Scientist: What kind of surface does this minibinder cover on the flagellar assembly protein FliH from Geobacillus?

The target sequence is: MSEHRALIEQARRLAERANTEFYARIESTAEAMLEVALKAAERILGAALEGDRNAFLPLVHQALQEVRQQTEVAVYVHPHGYEIVAEQKELLKSVFPHRVDLFIYPDDALPEYGCVVETPFGRIEAGVDVQLERLREALYRRLKEGAFSELAGAS

The 77-residue starting binder is: RLSADEFYRLARRIIREAYRRGYIGRKEYRFLLRLARNHYIRARRARDAGEASRESDESARRFLRRLRWLARRKRAA

Here is the predicted structure of the unmutated complex.
Amino acid sequence: MSEHRALIEQARRLAERANTEFYARIESTAEAMLEVALKAAERILGAALEGDRNAFLPLVHQALQEVRQQTEVAVYVHPHGYEIVAEQKELLKSVFPHRVDLFIYPDDALPEYGCVVETPFGRIEAGVDVQLERLREALYRRLKEGAFSELAGAS
Amino acid sequence: RLSADEFYRLARRIIREAYRRGYIGRKEYRFLLRLARNHYIRARRARDAGEASRESDESARRFLRRLRWLARRKRAA
């Protein structure tokens, strides 16, 4: 093998390593920016709910849509939201196309705007904290998929 | 940490007491007993399979905390 080919091969490996390190640095920066954006969204949603606690009811209403077929449903909410949800129990029952036994309980281990819906067949976590975590997971998954697509395209 | 059998005995005791004191009606009583049984069955299946489940343990603890609230709500009113 000529010395010329050995030098070309070394240069190629250095370029490949530099390219890999560049894309890894871009990915870590995007993740940091995403975490900042998610924290900002959490603060905005928290402030909005402090200004109008009735805004929590649509989150509960939406969670109940997932169990419309059930006839027995428990709803667990933080004590700060308990009275609001309990007062609107009949409105929440309107989600169901049939008679439903809807039981509402406070749970002080939940985040302040946390909600859990439970039936004999399963449970659904709902509320601002869970929606933000689901959004975070979805965005990270798409970010990593995008990074792999960019790397595959660049080769 | 409670065993699955200890959890089930405690849950049934709390639910029965809430019913006896009039804190819950018959439909709610039967519903909570069904939930307690489902938590028990899941814990038993995990143990029999040789698995420890952090998620199952957390779910059972959350359920017991809610039952303890039922036992206390008459005093809060």

Colleague: Mostly the face of a beta sheet, with its neighbouring loops. The target's Y76, F103 and Y105 offer aromatic rings, and charged groups come from E72, R99, D101, D107, E118 and R123. The binder lays its second and third helices across them. All structures and binding outcomes here are computed predictions, not measurements. Each candidate is made from the working design, meaning the best so far, and compared with it.

Scientist: What does K27H+F31Y do to the starting binder?

Colleague: It is expected to hurt badly. In the binder's second helix, K27 forms a salt bridge with target D101, while F31 nestles against target E72, V73, A74, F103 and P120. The candidate has no reliable bound position. Histidine is usually uncharged, and tyrosine adds a hydroxyl that may be hard to bury, so either change could be responsible.

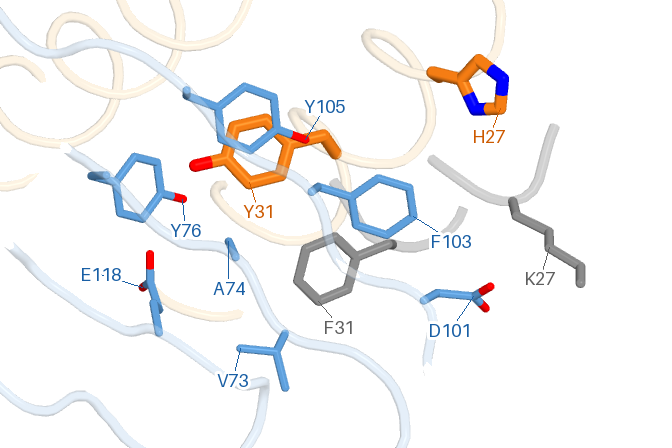
K27H+F31Y is overlaid on the earlier pose near target A74, D101 and F103, with old side chains gray, new ones orange and target residues blue. Dashes in these pictures mark polar contacts in a single prediction; the text goes by what most predictions agree on, which may be fewer bonds.

Scientist: How about R26E+L70A?

Colleague: That is expected to make little difference, so the starting binder stays. Position 26, in the second helix, has no lasting contact with the target in either charge. In the third helix, alanine gives up the contact that L70 makes with target Y105, which suggests that this contact is dispensable here.

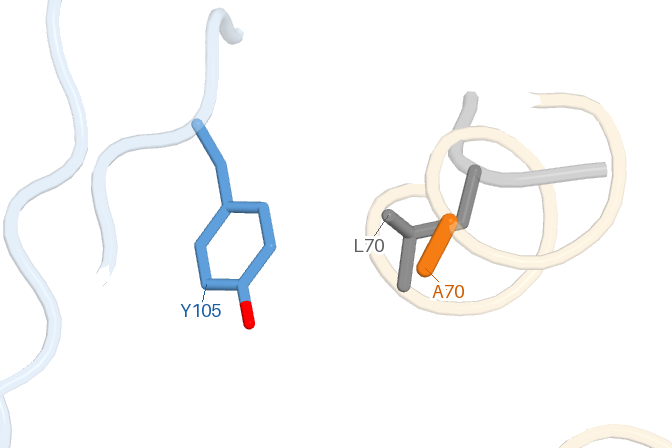
L70A is shown beside target Y105.

Scientist: And E28D+S59A?

Colleague: Expect it to hurt a great deal. Binder E28 lies against target F103 and Y105 and hydrogen bonds to the latter, while S59, in the third helix, hydrogen bonds to target R123. The altered binder cannot be placed with confidence. Aspartate keeps the charge but may lack the reach, and alanine has no hydroxyl; their effects cannot be separated.

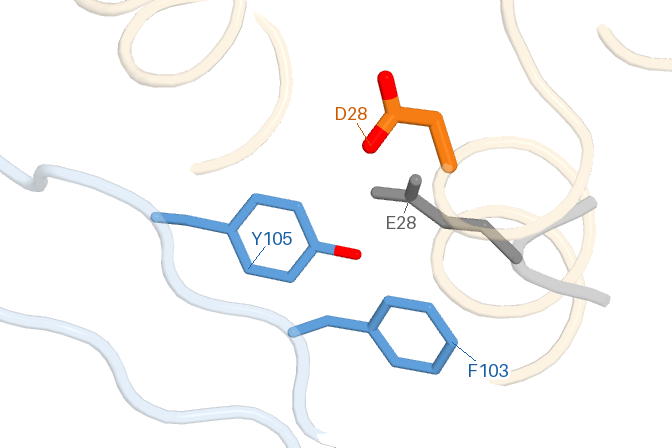
E28D is laid onto the earlier pose beside target F103 and Y105.

Scientist: What happens with K27R+R42E?

Colleague: This pair is expected to help, and it becomes the working design. Binder R27 keeps the salt bridge to target D101 and now also packs against it, though the positive target R99 remains close. Farther along the second helix, R42 has no stable partner, whereas E42 forms a salt bridge with target R123. Binder R62 also ceases to sit near that like-charged R123. Better packing and charge matching may both contribute.

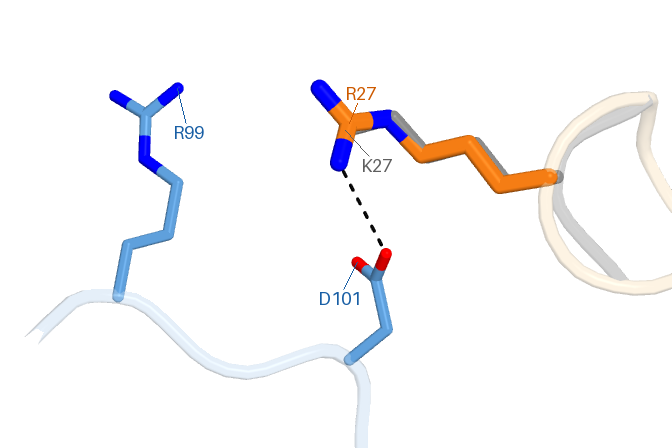
K27R appears with target R99 and D101.

Scientist: From there, what about L70I+K74G?

Colleague: The expected effect is roughly neutral, and neither change is kept. Isoleucine touches target Y105 as leucine does, and position 74, in a binder loop, makes no consistent contact either way. Elsewhere, binder R66 gains a salt bridge to target E118 and stops packing against target D107, with no evident net benefit.

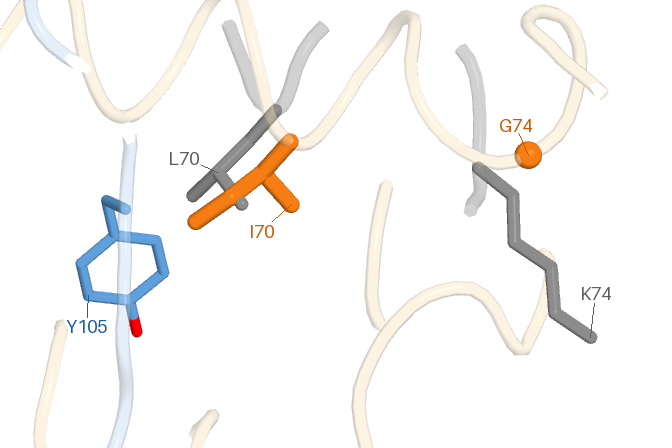
L70I+K74G is shown with target Y105.

Scientist: How does Y19R+D57A fare?

Colleague: It is expected to hurt severely. Neither Y19, in the binder's first helix, nor D57, in its third, holds a contact with the target, yet the candidate yields no dependable complex. The contacts do not explain this. An effect on the binder's own fold is one possibility.

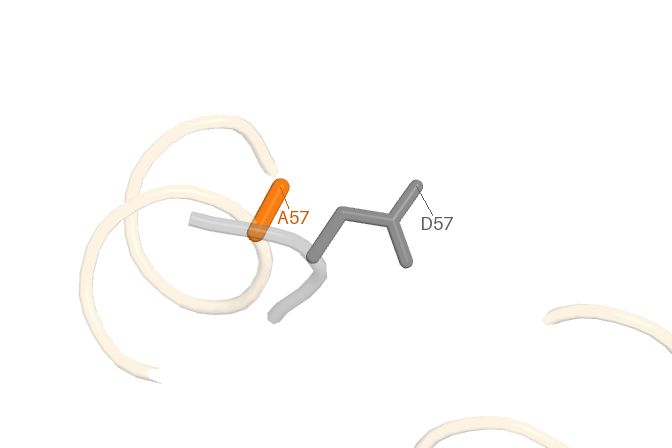
D57A is overlaid on the earlier pose, with no target residue near enough to draw.

Scientist: What about R27K+L35Y?

Colleague: These changes are expected to hurt sharply. In the working design, R27 pairs with target D101, and L35, midway along the second helix, rests against target E118. Afterward, the binder's placement is uncertain. Lysine at 27 makes that salt bridge in the starting binder, so I suspect crowding by the larger tyrosine, although L35Y is not tested alone.

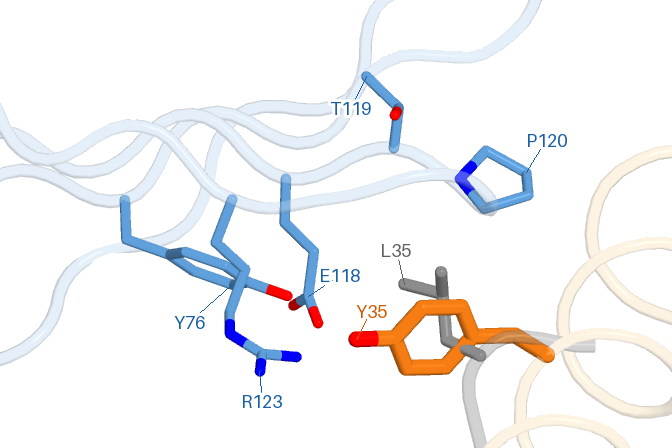
L35Y is laid onto the earlier pose among target Y76, E118, P120 and R123.

Scientist: And R34I+F63H?

Colleague: That combination is expected to hurt greatly. Binder R34, in the second helix, forms a salt bridge with target E72 and leans on P120. Binder F63, in the third, only grazes target Y76 and E118. No trustworthy arrangement emerges for the candidate. Isoleucine cannot supply the charge, and the more polar histidine might disturb packing within the binder.

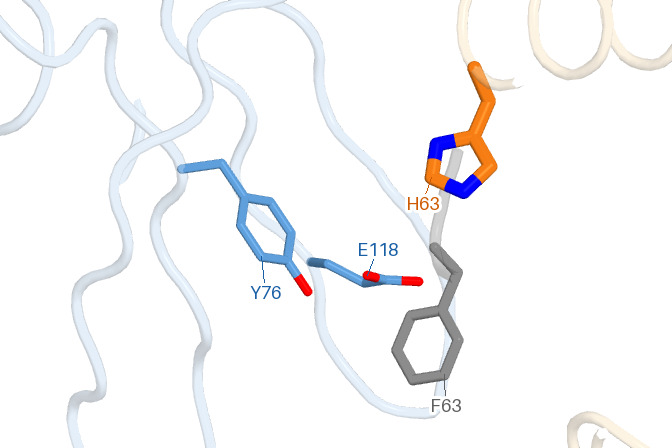
F63H is superimposed on the earlier pose near target Y76 and E118.

Scientist: What does R27K+F31A give?

Colleague: A candidate whose changes are expected to hurt considerably, with no clear docking position. Lysine retains the charge that R27 presents to target D101, but alanine removes the ring spanning target E72 through A74, F103 and P120. Together with the tyrosine candidate, this suggests that the site suits phenylalanine closely, though both candidates also alter position 27.

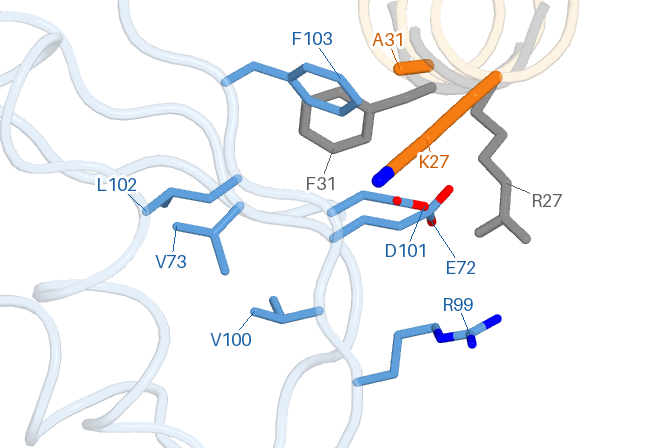
R27K+F31A is overlaid on the earlier pose near target E72, V73, D101 and F103.

Scientist: How about E42R+R66L?

Colleague: It is expected to help, and both changes enter the working design. Restoring R42 gives up the salt bridge to target R123 and leaves only a glancing touch on P120. In the third helix, R66 packs against target Y76 and D107 and pairs with D107's charge; L66 instead lies against Y76 and Y105. Binder R62 now bridges to D107 and contacts target Y76 and V116, while binder F31 loses touch with target V73. Plausibly, a nonpolar side chain suits the tyrosine rings while another arginine serves the acid.

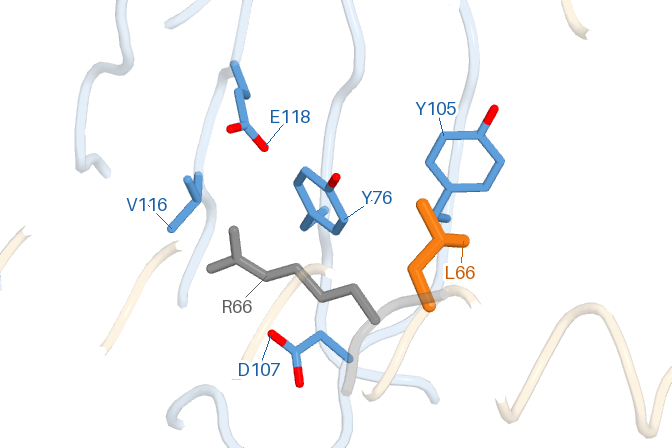
R66L is shown among target Y76, Y105, D107, V116 and E118.

Scientist: What follows from R27H+E28Y?

Colleague: The pair is expected to hurt heavily. Binder R27's salt bridge to target D101 and E28's contacts with target F103 and Y105 give way to no convincing interface. Histidine probably pairs poorly with the acid, and a bulky tyrosine may not reproduce glutamate's hydrogen bond geometry, even beside other rings.

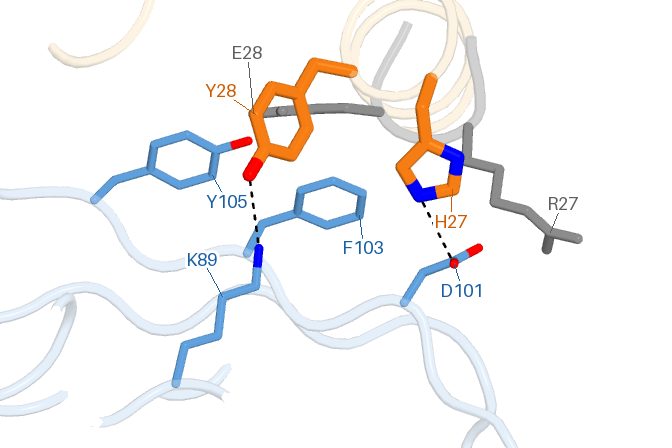
R27H+E28Y appears with target K89, D101, F103 and Y105.

Scientist: And R61A+L66A?

Colleague: Those changes are expected to help, making this the working design. Binder A66 still contacts target Y76 and Y105, as leucine does, and position 61, in the same helix, has no regular target partner before or after. Elsewhere, binder F31 regains target V73, S59 packs against target R123, and R62 against target D107. Binder E28 loses its packing with target Y105 but keeps the hydrogen bond, and R65 loses contact with target A109. A smaller side chain may let the helix settle differently, but removing the charge at 61 could matter too.

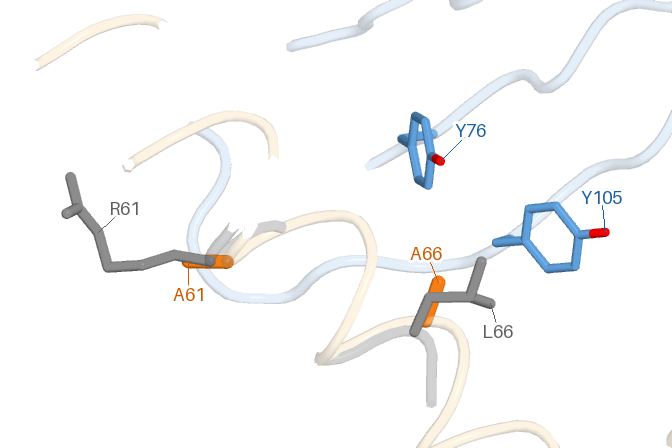
R61A+L66A is shown with target Y76 and Y105.

Scientist: What does S56T+A66V do?

Colleague: It is expected neither to help nor to hurt appreciably, so the working design stands. Valine meets the same target tyrosines as alanine, and position 56, earlier in the third helix, makes no persistent contact as serine or threonine. Binder S59 gains a hydrogen bond to target R123, while R62 loses target V116. There appears to be room for a modest branch at 66.

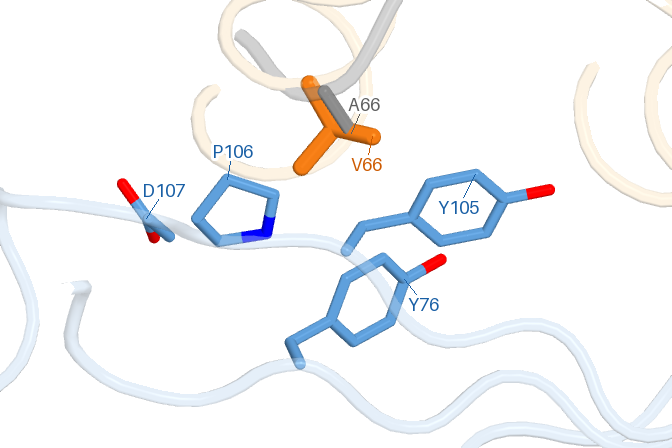
A66V sits near target Y76, Y105, P106 and D107.

Scientist: What about A66G+L70M?

Colleague: This is expected to hurt substantially. Binder A66 touches target Y76 and Y105, and L70 also meets Y105, but the candidate has no well-defined bound arrangement. Glycine removes the contacting methyl group and tends to loosen helices. Since candidates with alanine or isoleucine at 70 hold steady, glycine is the likelier cause, though the longer methionine cannot be cleared.

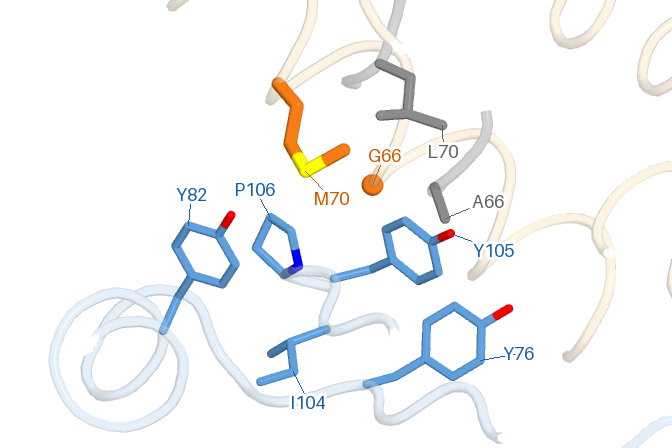
A66G+L70M is shown among target Y76, Y82, Y105 and P106.

Scientist: How does E28V+R34E compare?

Colleague: Expect it to hurt badly. The working design has a hydrogen bond from E28 to target Y105 and a salt bridge from R34 to target E72; the candidate cannot be positioned reliably. Valine's side chain cannot make that hydrogen bond, and glutamate at 34 would face another acid. Either could undermine the second helix's fit.

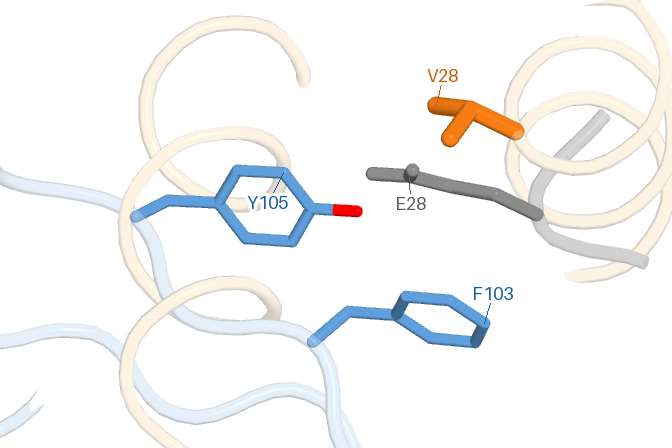
E28V is laid onto the earlier pose beside target F103 and Y105.

Scientist: And R62A+F63I?

Colleague: They are expected to hurt by a wide margin and are not kept. Binder R62 lies along target Y76, D107 and V116 and forms a salt bridge with D107, while F63 brushes target Y76 and E118. The candidate's contacts are too uncertain to describe. Alanine would sacrifice both reach and charge, perhaps outweighing any relief of repulsion from target R123. Both candidates that replace F63 fare poorly, so that ring may matter as well.

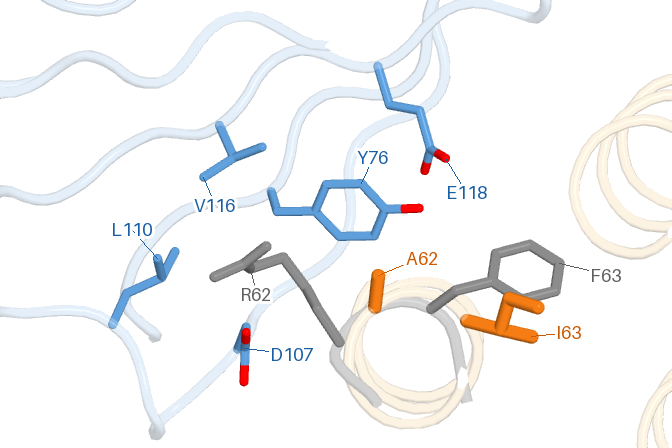
R62A+F63I is overlaid on the earlier pose near target Y76, D107, V116 and E118.

Scientist: Which design comes out best overall?

Colleague: The one carrying K27R+R61A+R66A relative to the start, with position 42 back at arginine. It is predicted to be far better than the starting binder, and its interface is modelled with confidence.

Its sequence is: RLSADEFYRLARRIIREAYRRGYIGRREYRFLLRLARNHYIRARRARDAGEASRESDESAARFLRALRWLARRKRAA

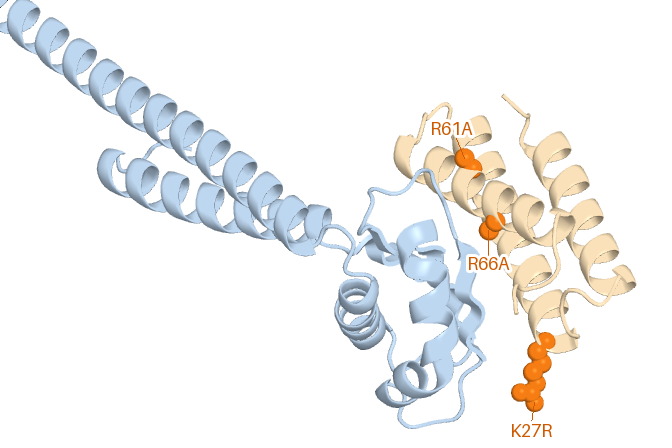
The whole final complex shows the target in pale blue and the binder in pale orange, with side chains that differ from the start as orange spheres.

Scientist: So what does this target want from a binder?

Colleague: On the binder's second helix, the predictions favor arginines at 27 and 34 facing target D101 and E72, glutamate at 28 reaching target Y105, and phenylalanine at 31 over the patch around target A74 and F103. Binder L35 covers target E118 and P120, while N38 and H39 hydrogen bond to P120's backbone and to E118, respectively.

On the third helix, they favor a small nonpolar residue at 66, alanine or valine, against target Y76 and Y105, with binder R62 and R65 pairing with target D107. Binder W69 covers target Y82, Y105 and P106, though it, N38, H39 and R65 are never varied. Position 70 appears to accept leucine, isoleucine or alanine.

Because the changes come in pairs, individual preferences remain inferences. Within that limit, the predictions argue against histidine at 27, replacing E28, F31 or F63, removing the positive charge at 34 or 62, a bulky ring at 35, and glycine at 66.